User: The target is a DUF523 domain-containing protein from Methanothrix.

Target sequence: MEELDDKGDKEVTVVAHCLLNPCTRVRGLRPVEFRPAGPVVQLPCPEFLYLGAERWAVTRNQLDVPEFRRFCRSLITPFADLLEMLARRGARLQIVGVAGSPSCGVQTTSSGYAGGRVRECEHTHVCGRGVFMEELLAELERRGVAFRADEVGSRKEGTGGDS

Starting minibinder: MRRLTEEEAREFVERIAEVVDRSERSGKPLAGDGKGADAAEVEAAATDLSERLPDERYRRKFRQLYLRLDPDDQGYLLDLARELSKAEEAAQ

Computed backbone of the complex, before any changes:
């Protein structure tokens, strides 16, 4: 039996929910197209599950509370189990988040708005990581599970409020 | 601590929605220039109120409204939590 995996069969894309299911995104946000080439693990959408479909755009500072972090950890545990088992079987994990997302950003997130009347300049994209992604990546690191992480999406939103 | 019926949950969510709506229409918090409540107490009250809701659908609606409340209005949640506790004591 000499049939061995090639590199494509062993790479697993771990994708933020809304990149494959745009029905979970906040109304009015631009779609982000993403088409993974191989096997996929689709993460849950923490914002959709925590806040529901009729939510407004929120910021990282609003989600950075103990209750939301506990909620994220409960969603993450079965997926971290799955990813750990896949990694032990030789899978290479590539995690893909959403640029600017307060929950699923990897290198960028959103900040400013803290409740009350929404003002246009209060939602800005900043360097940082979404709360759900922080919890997920920290858990994988705690388990010694290797991964690469990146994000996709628009880079023009929230350019620092230059008006 | 007992859970609210569906009717009680609807009325509860509508009361919070009214506070959010009035604040958004005025463009400022209803509390005006008053101080906000202690953040830890507000979070504890929000947790208690959330646990009283009959299912996750109402919990999600509550959370949506909670995150839209101006920080200076979040003390209203403490008032609601006390109101529910008082009603429970009176019913026993």

Reply: Every structure and binding outcome here is a computed prediction rather than a measurement.

User: How would mutating the binder's Leu67 to Gly and Arg68 to Leu change the interaction?

Reply: It is predicted to weaken greatly, with no reliable binding pose. In the starting design, our first reference, these third-helix residues rest against target Leu51 and Trp56 respectively, and their backbones hydrogen-bond to target Gln62 and Gly116. Glycine removes a hydrophobic side chain and can loosen a helix, but the two effects cannot be separated here.

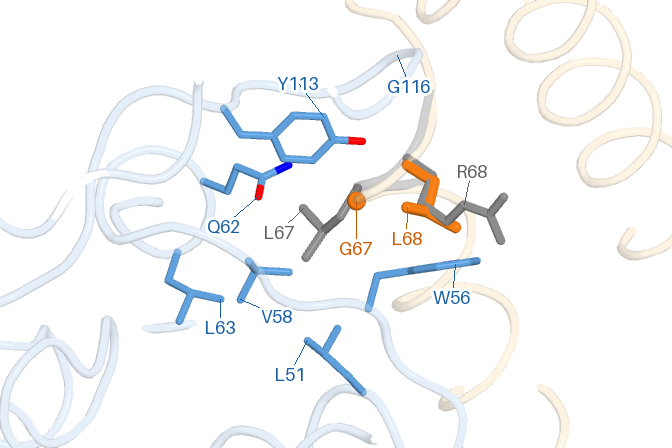
Leu67 to Gly and Arg68 to Leu, overlaid on the earlier pose near target Leu51, Trp56 and Gln62, with old side chains gray, new ones orange and target residues blue. Dashes in these pictures mark polar contacts in a single prediction; some don't hold up in repeat predictions, and the text doesn't count them.

User: State how Tyr66 to Arg alters the interaction.

Reply: The predicted interaction is enhanced. Tyr66, in the binder's third helix, has no lasting target contact, whereas arginine forms a salt bridge with target Glu67, which probably explains the gain. This mutant becomes the reference.

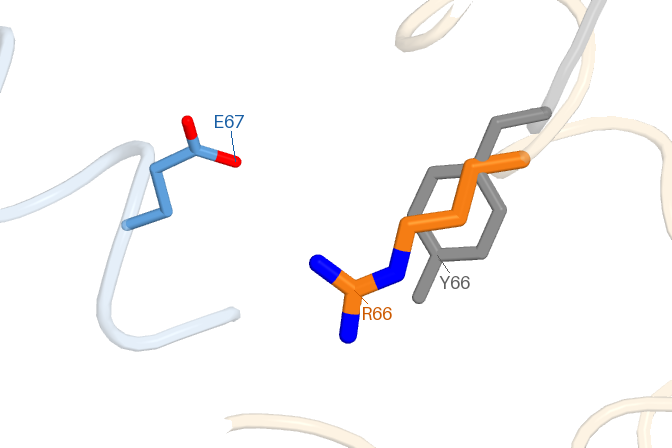
Tyr66 to Arg beside target Glu67.

User: Does the Arg57 to Gly mutant lose affinity?

Reply: No, predicted affinity is preserved. Neither residue holds a contact from this third-helix position. Binder Ser50 gains a hydrogen bond to target Glu67, without evident benefit, and the reference stays.

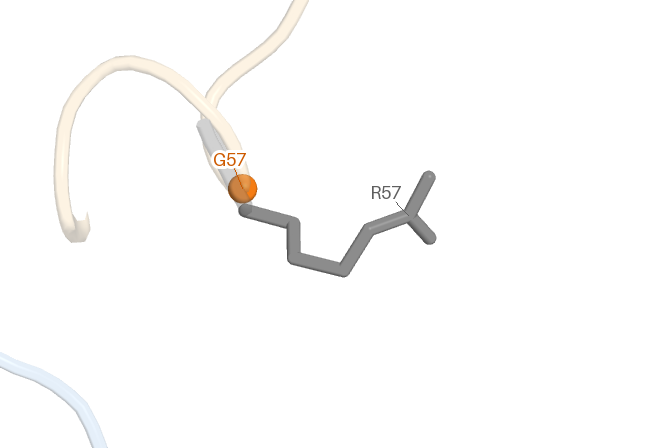
Arg57 to Gly, with no target residue close enough to draw.

User: How would Arg63 to Trp change the interaction?

Reply: It would weaken it sharply, according to the model, which finds no dependable pose. From the binder's third helix, Arg63 lies against target Tyr50, hydrogen-bonds to its backbone and forms a salt bridge with target Glu67. A bulky, neutral ring is unlikely to reproduce that combination.

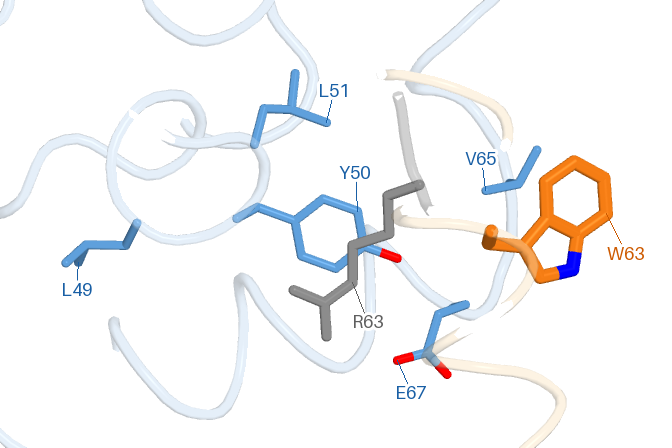
Arg63 to Trp near target Tyr50 and Glu67.

User: What does Arg68 to Phe do to the interaction?

Reply: It leaves the predicted strength about the same. Binder residue 68 keeps its backbone bond to target Gly116, and the ring adds packing against target Trp56, Val58, Tyr113 and Arg117. Binder Glu24 also reaches target Arg117. However, binder Gln64 trades its contacts with target Leu51 and Glu54 for a bond to the Trp56 backbone, so gains and losses may cancel. Arg68 stays.

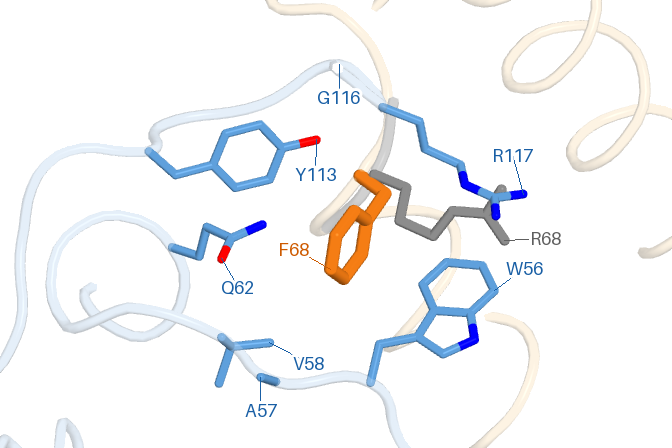
Arg68 to Phe among target Trp56, Val58, Tyr113 and Arg117.

User: Does Leu67 to Arg cost affinity?

Reply: Yes, much of the predicted affinity is lost, and the pose becomes uncertain. In the reference, binder Leu67 nestles against target Leu51 and Gln62. A long, charged side chain probably suits this partly hydrophobic spot poorly.

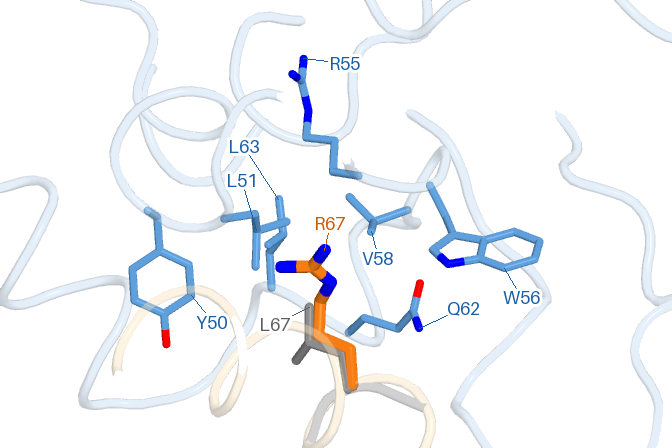
Leu67 to Arg, overlaid on the earlier pose near target Leu51 and Gln62.

User: How would Arg63 to Leu affect binding?

Reply: Predicted binding is far weaker, with no trustworthy pose. Leucine is smaller than tryptophan, so excess bulk alone seems an unlikely explanation at this binder position. Neither supplies arginine's charge for target Glu67, and leucine's side chain cannot hydrogen-bond to the target's Tyr50 backbone.

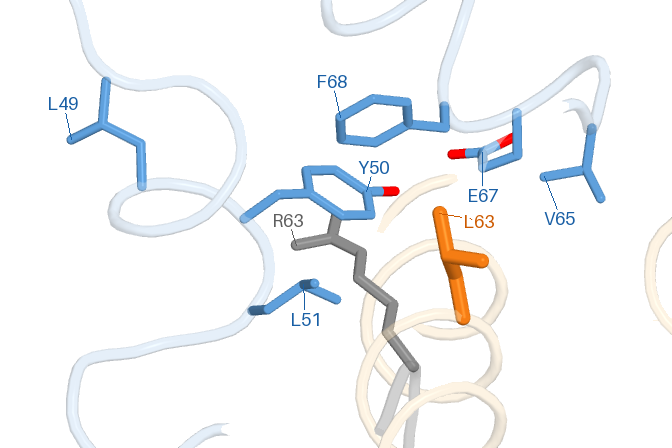
Arg63 to Leu near target Tyr50 and Glu67.

User: State how Arg66 to Met alters the interaction.

Reply: The modelled interaction is diminished. Methionine is long but neutral, and the salt bridge to target Glu67 disappears with nothing in its place. Binder Glu43 also loses its bond to that residue's backbone, and binder Gln64 its packing on target Leu51. Together with the original tyrosine, this suggests that charge matters here, so Arg66 remains.

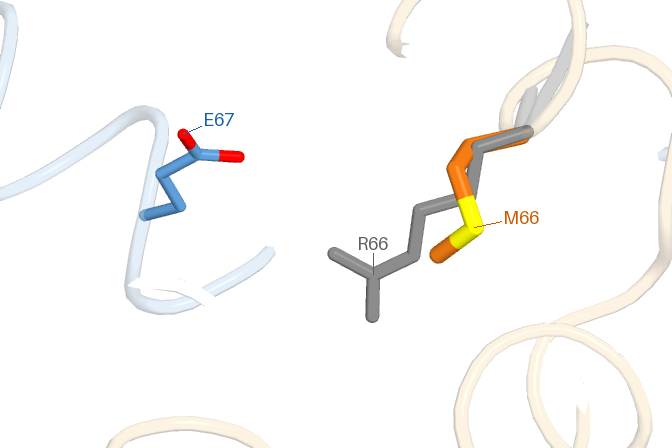
Arg66 to Met beside target Glu67.

User: Does the mutant combining Arg63 to Phe and Arg68 to Ser lose affinity?

Reply: Yes, a large loss is predicted, and no convincing pose emerges. Phenylalanine cannot make the binder's polar links from position 63 to target Tyr50 and Glu67, while serine could in principle keep the backbone bond to target Gly116. Earlier mutants make position 63 the likelier cause, but the serine is not tested alone.

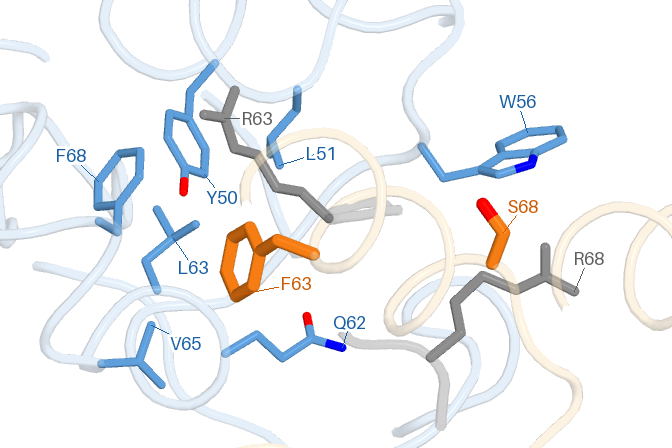
Arg63 to Phe and Arg68 to Ser near target Tyr50, Leu51 and Trp56.

User: How would Arg60 to Ile change the interaction?

Reply: It likely wouldn't change the predicted strength. Arg60, in the binder's third helix, hydrogen-bonds to the backbone of target Leu49 and leans on Leu51. Isoleucine gives up the bond but packs against target Leu51 and Gly52, which may compensate. The reference keeps arginine.

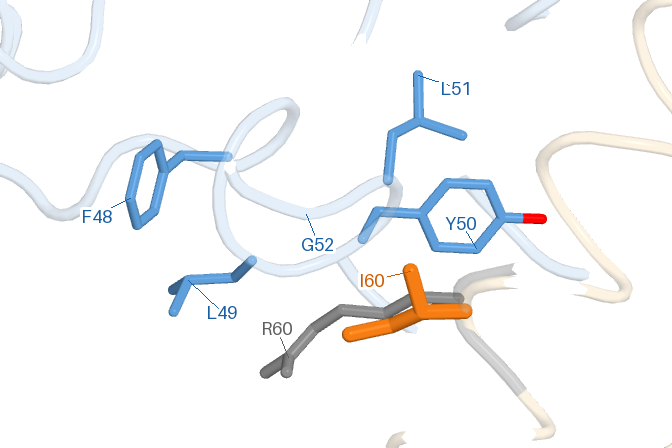
Arg60 to Ile near target Leu49, Leu51 and Gly52.

User: What is the effect of Gly27 to Trp?

Reply: The computed interaction is essentially unaltered. Gly27 sits in a binder loop and only grazes target Arg117. Even tryptophan merely brushes target Arg117 and Arg119, so its large ring seems to find little to grip. It is not carried forward.

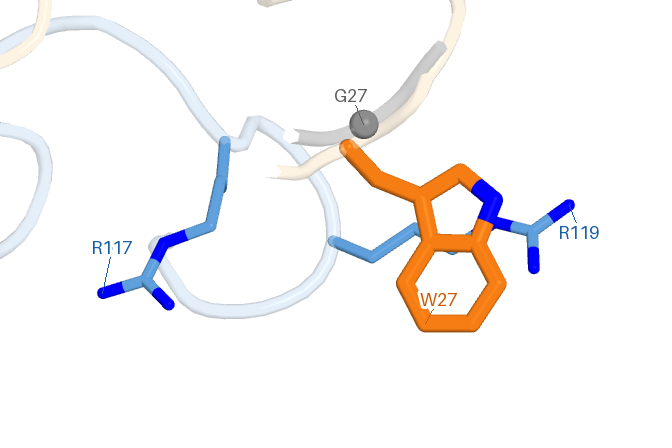
Gly27 to Trp near target Arg117 and Arg119.

User: Does the Gln64 to Lys mutant lose affinity?

Reply: No, affinity is expected to hold. Gln64, in the binder's third helix, hydrogen-bonds to the backbones of target Leu51 and Glu54 and packs against Leu51. Lysine drops the Leu51 bond, keeps the rest and adds packing on target Trp56, while binder Asp70 loses a salt bridge to target Arg117. With no net gain, Gln64 stays.

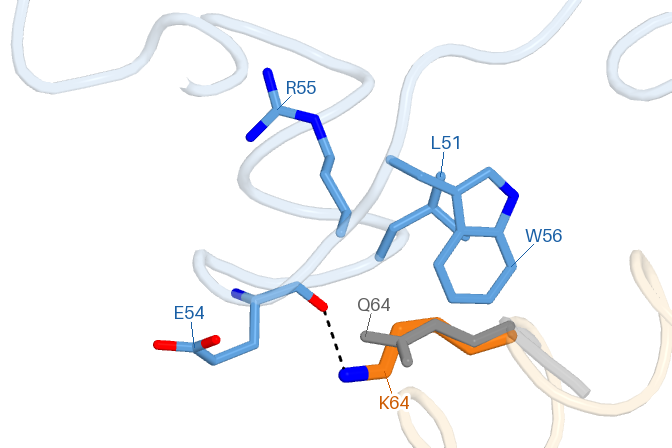
Gln64 to Lys near target Leu51, Glu54 and Trp56.

User: How would Arg63 to Tyr change the interaction?

Reply: It is predicted to weaken drastically, leaving the pose unresolved. Tyrosine can donate a hydrogen bond, but it lacks a positive charge for target Glu67. Like the other replacements, it suggests that this binder position depends on arginine's charge and flexible reach.

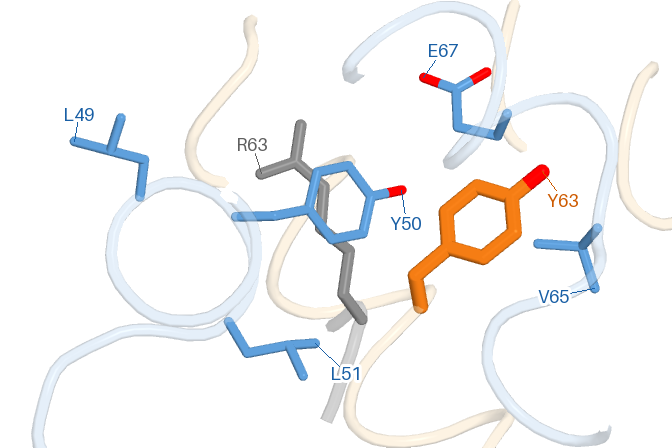
Arg63 to Tyr near target Tyr50 and Glu67.

User: State how Glu43 to Asp alters the interaction.

Reply: The predicted interaction is greatly enhanced, and this mutant becomes the reference. Glu43, in the binder's second helix, packs against target Pro66, hydrogen-bonds to the Glu67 backbone and forms a salt bridge with Arg70. Aspartate keeps the packing and the bridge but loses the hydrogen bond, and binder Asp70 loses its bridge to target Arg117. The shorter acid may fit more comfortably, but the contacts do not explain so large a gain.

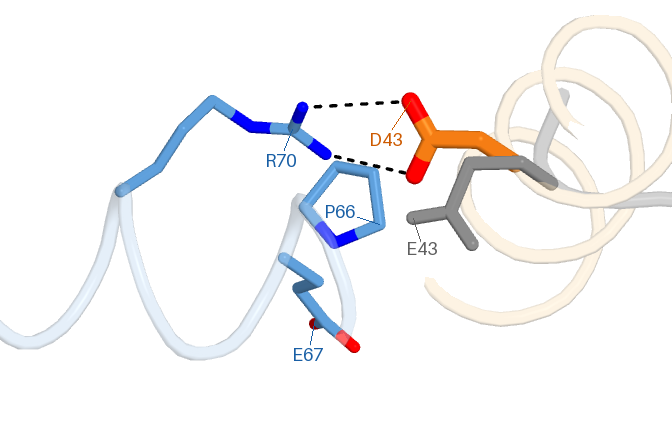
Glu43 to Asp near target Pro66, Glu67 and Arg70.

User: Does Gln64 to Ala cost affinity?

Reply: No, modelled affinity is maintained. Alanine loses both bonds to the target backbone and only just reaches target Leu51, while binder Asp43 gains a bond to the backbone of target Glu67. As with lysine, the glutamine appears replaceable, though the reference retains it.

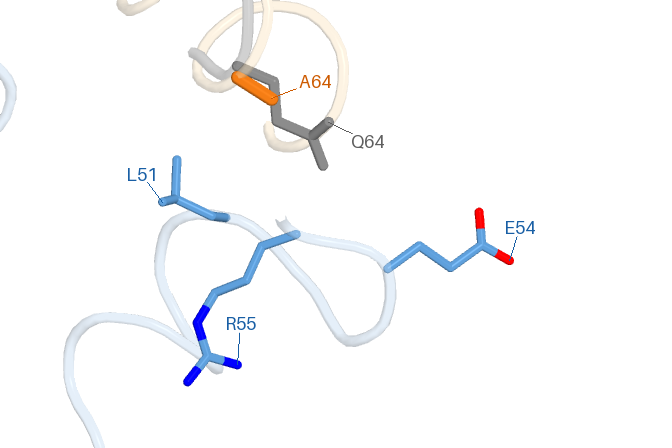
Gln64 to Ala near target Leu51 and Glu54.

User: How would Leu67 to Glu change the interaction?

Reply: It would weaken it severely in the prediction, with no credible pose. Glutamate puts a charge where binder Leu67 meets target Leu51 and Gln62. Since either charge fares badly, this spot probably needs a hydrophobic side chain.

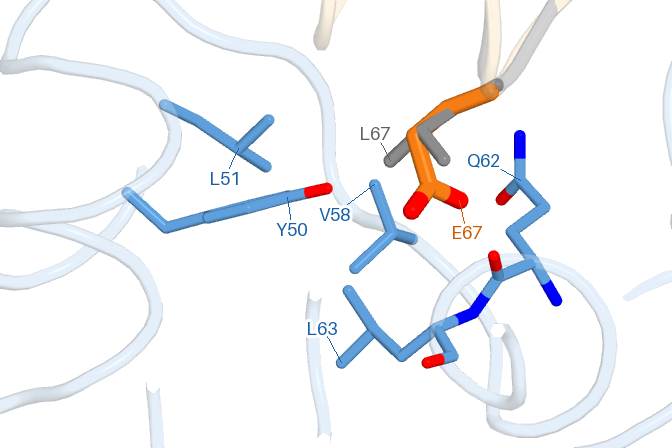
Leu67 to Glu, overlaid on the earlier pose near target Leu51 and Gln62.

User: State how Asp38 to Thr together with Ala46 to Val alters the interaction.

Reply: The computed interaction is enhanced, making this mutant the reference. Binder loop position 38 holds no steady contact before or after. In the second helix, valine packs against target Glu67 where alanine made no lasting contact, and binder Arg66 gains a hydrogen bond to target Tyr50. These contacts may help, but neither mutation is tested alone, so the credit belongs to the pair.

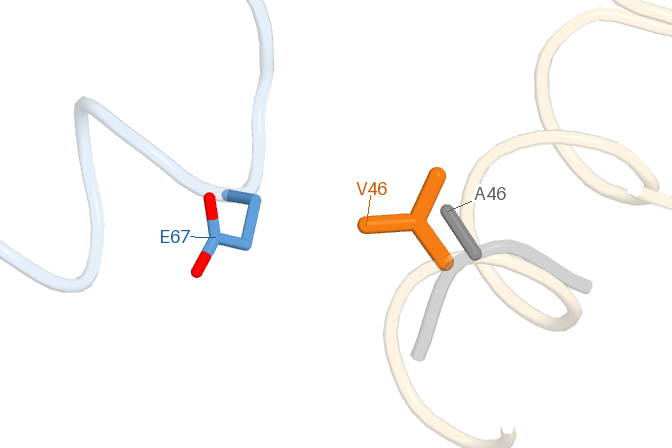
Ala46 to Val beside target Glu67.

User: Which design is best overall, and what does this target want from a binder?

Reply: The best carries Asp38 to Thr, Glu43 to Asp, Ala46 to Val and Tyr66 to Arg. It has a confidently modelled interface and is predicted to bind far better than the start.

Final sequence: MRRLTEEEAREFVERIAEVVDRSERSGKPLAGDGKGATAAEVDAAVTDLSERLPDERYRRKFRQLRLRLDPDDQGYLLDLARELSKAEEAAQ

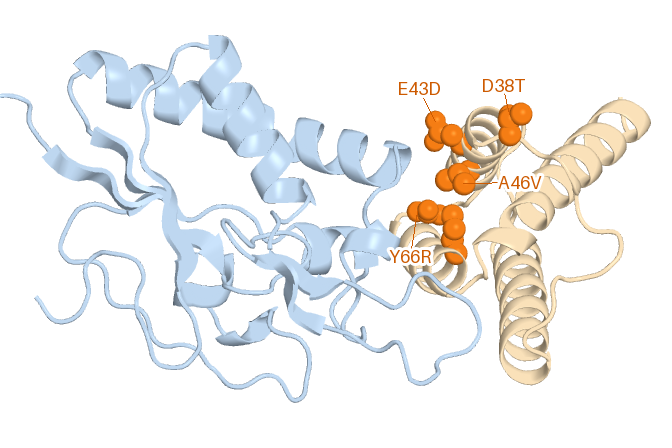
The final complex, with the target pale blue, the binder pale orange and side chains that differ from the start as orange spheres.

The predictions favor a binder whose third helix presents Arg63 and Arg66 to target Glu67 and Tyr50, with hydrophobic Leu67 against target Leu51 and Gln62. On the second helix, they favor the short acid Asp43 beside target Pro66 and Arg70. Val46 against target Glu67 is supported only in combination with Thr38.

Binder positions 27, 57, 60, 64 and 68 tolerate the single mutations tried, and extra contacts there bring no clear predicted gain. The changes to avoid are aromatic or aliphatic replacements for Arg63, loss of the positive charge at 66, and either charge at 67.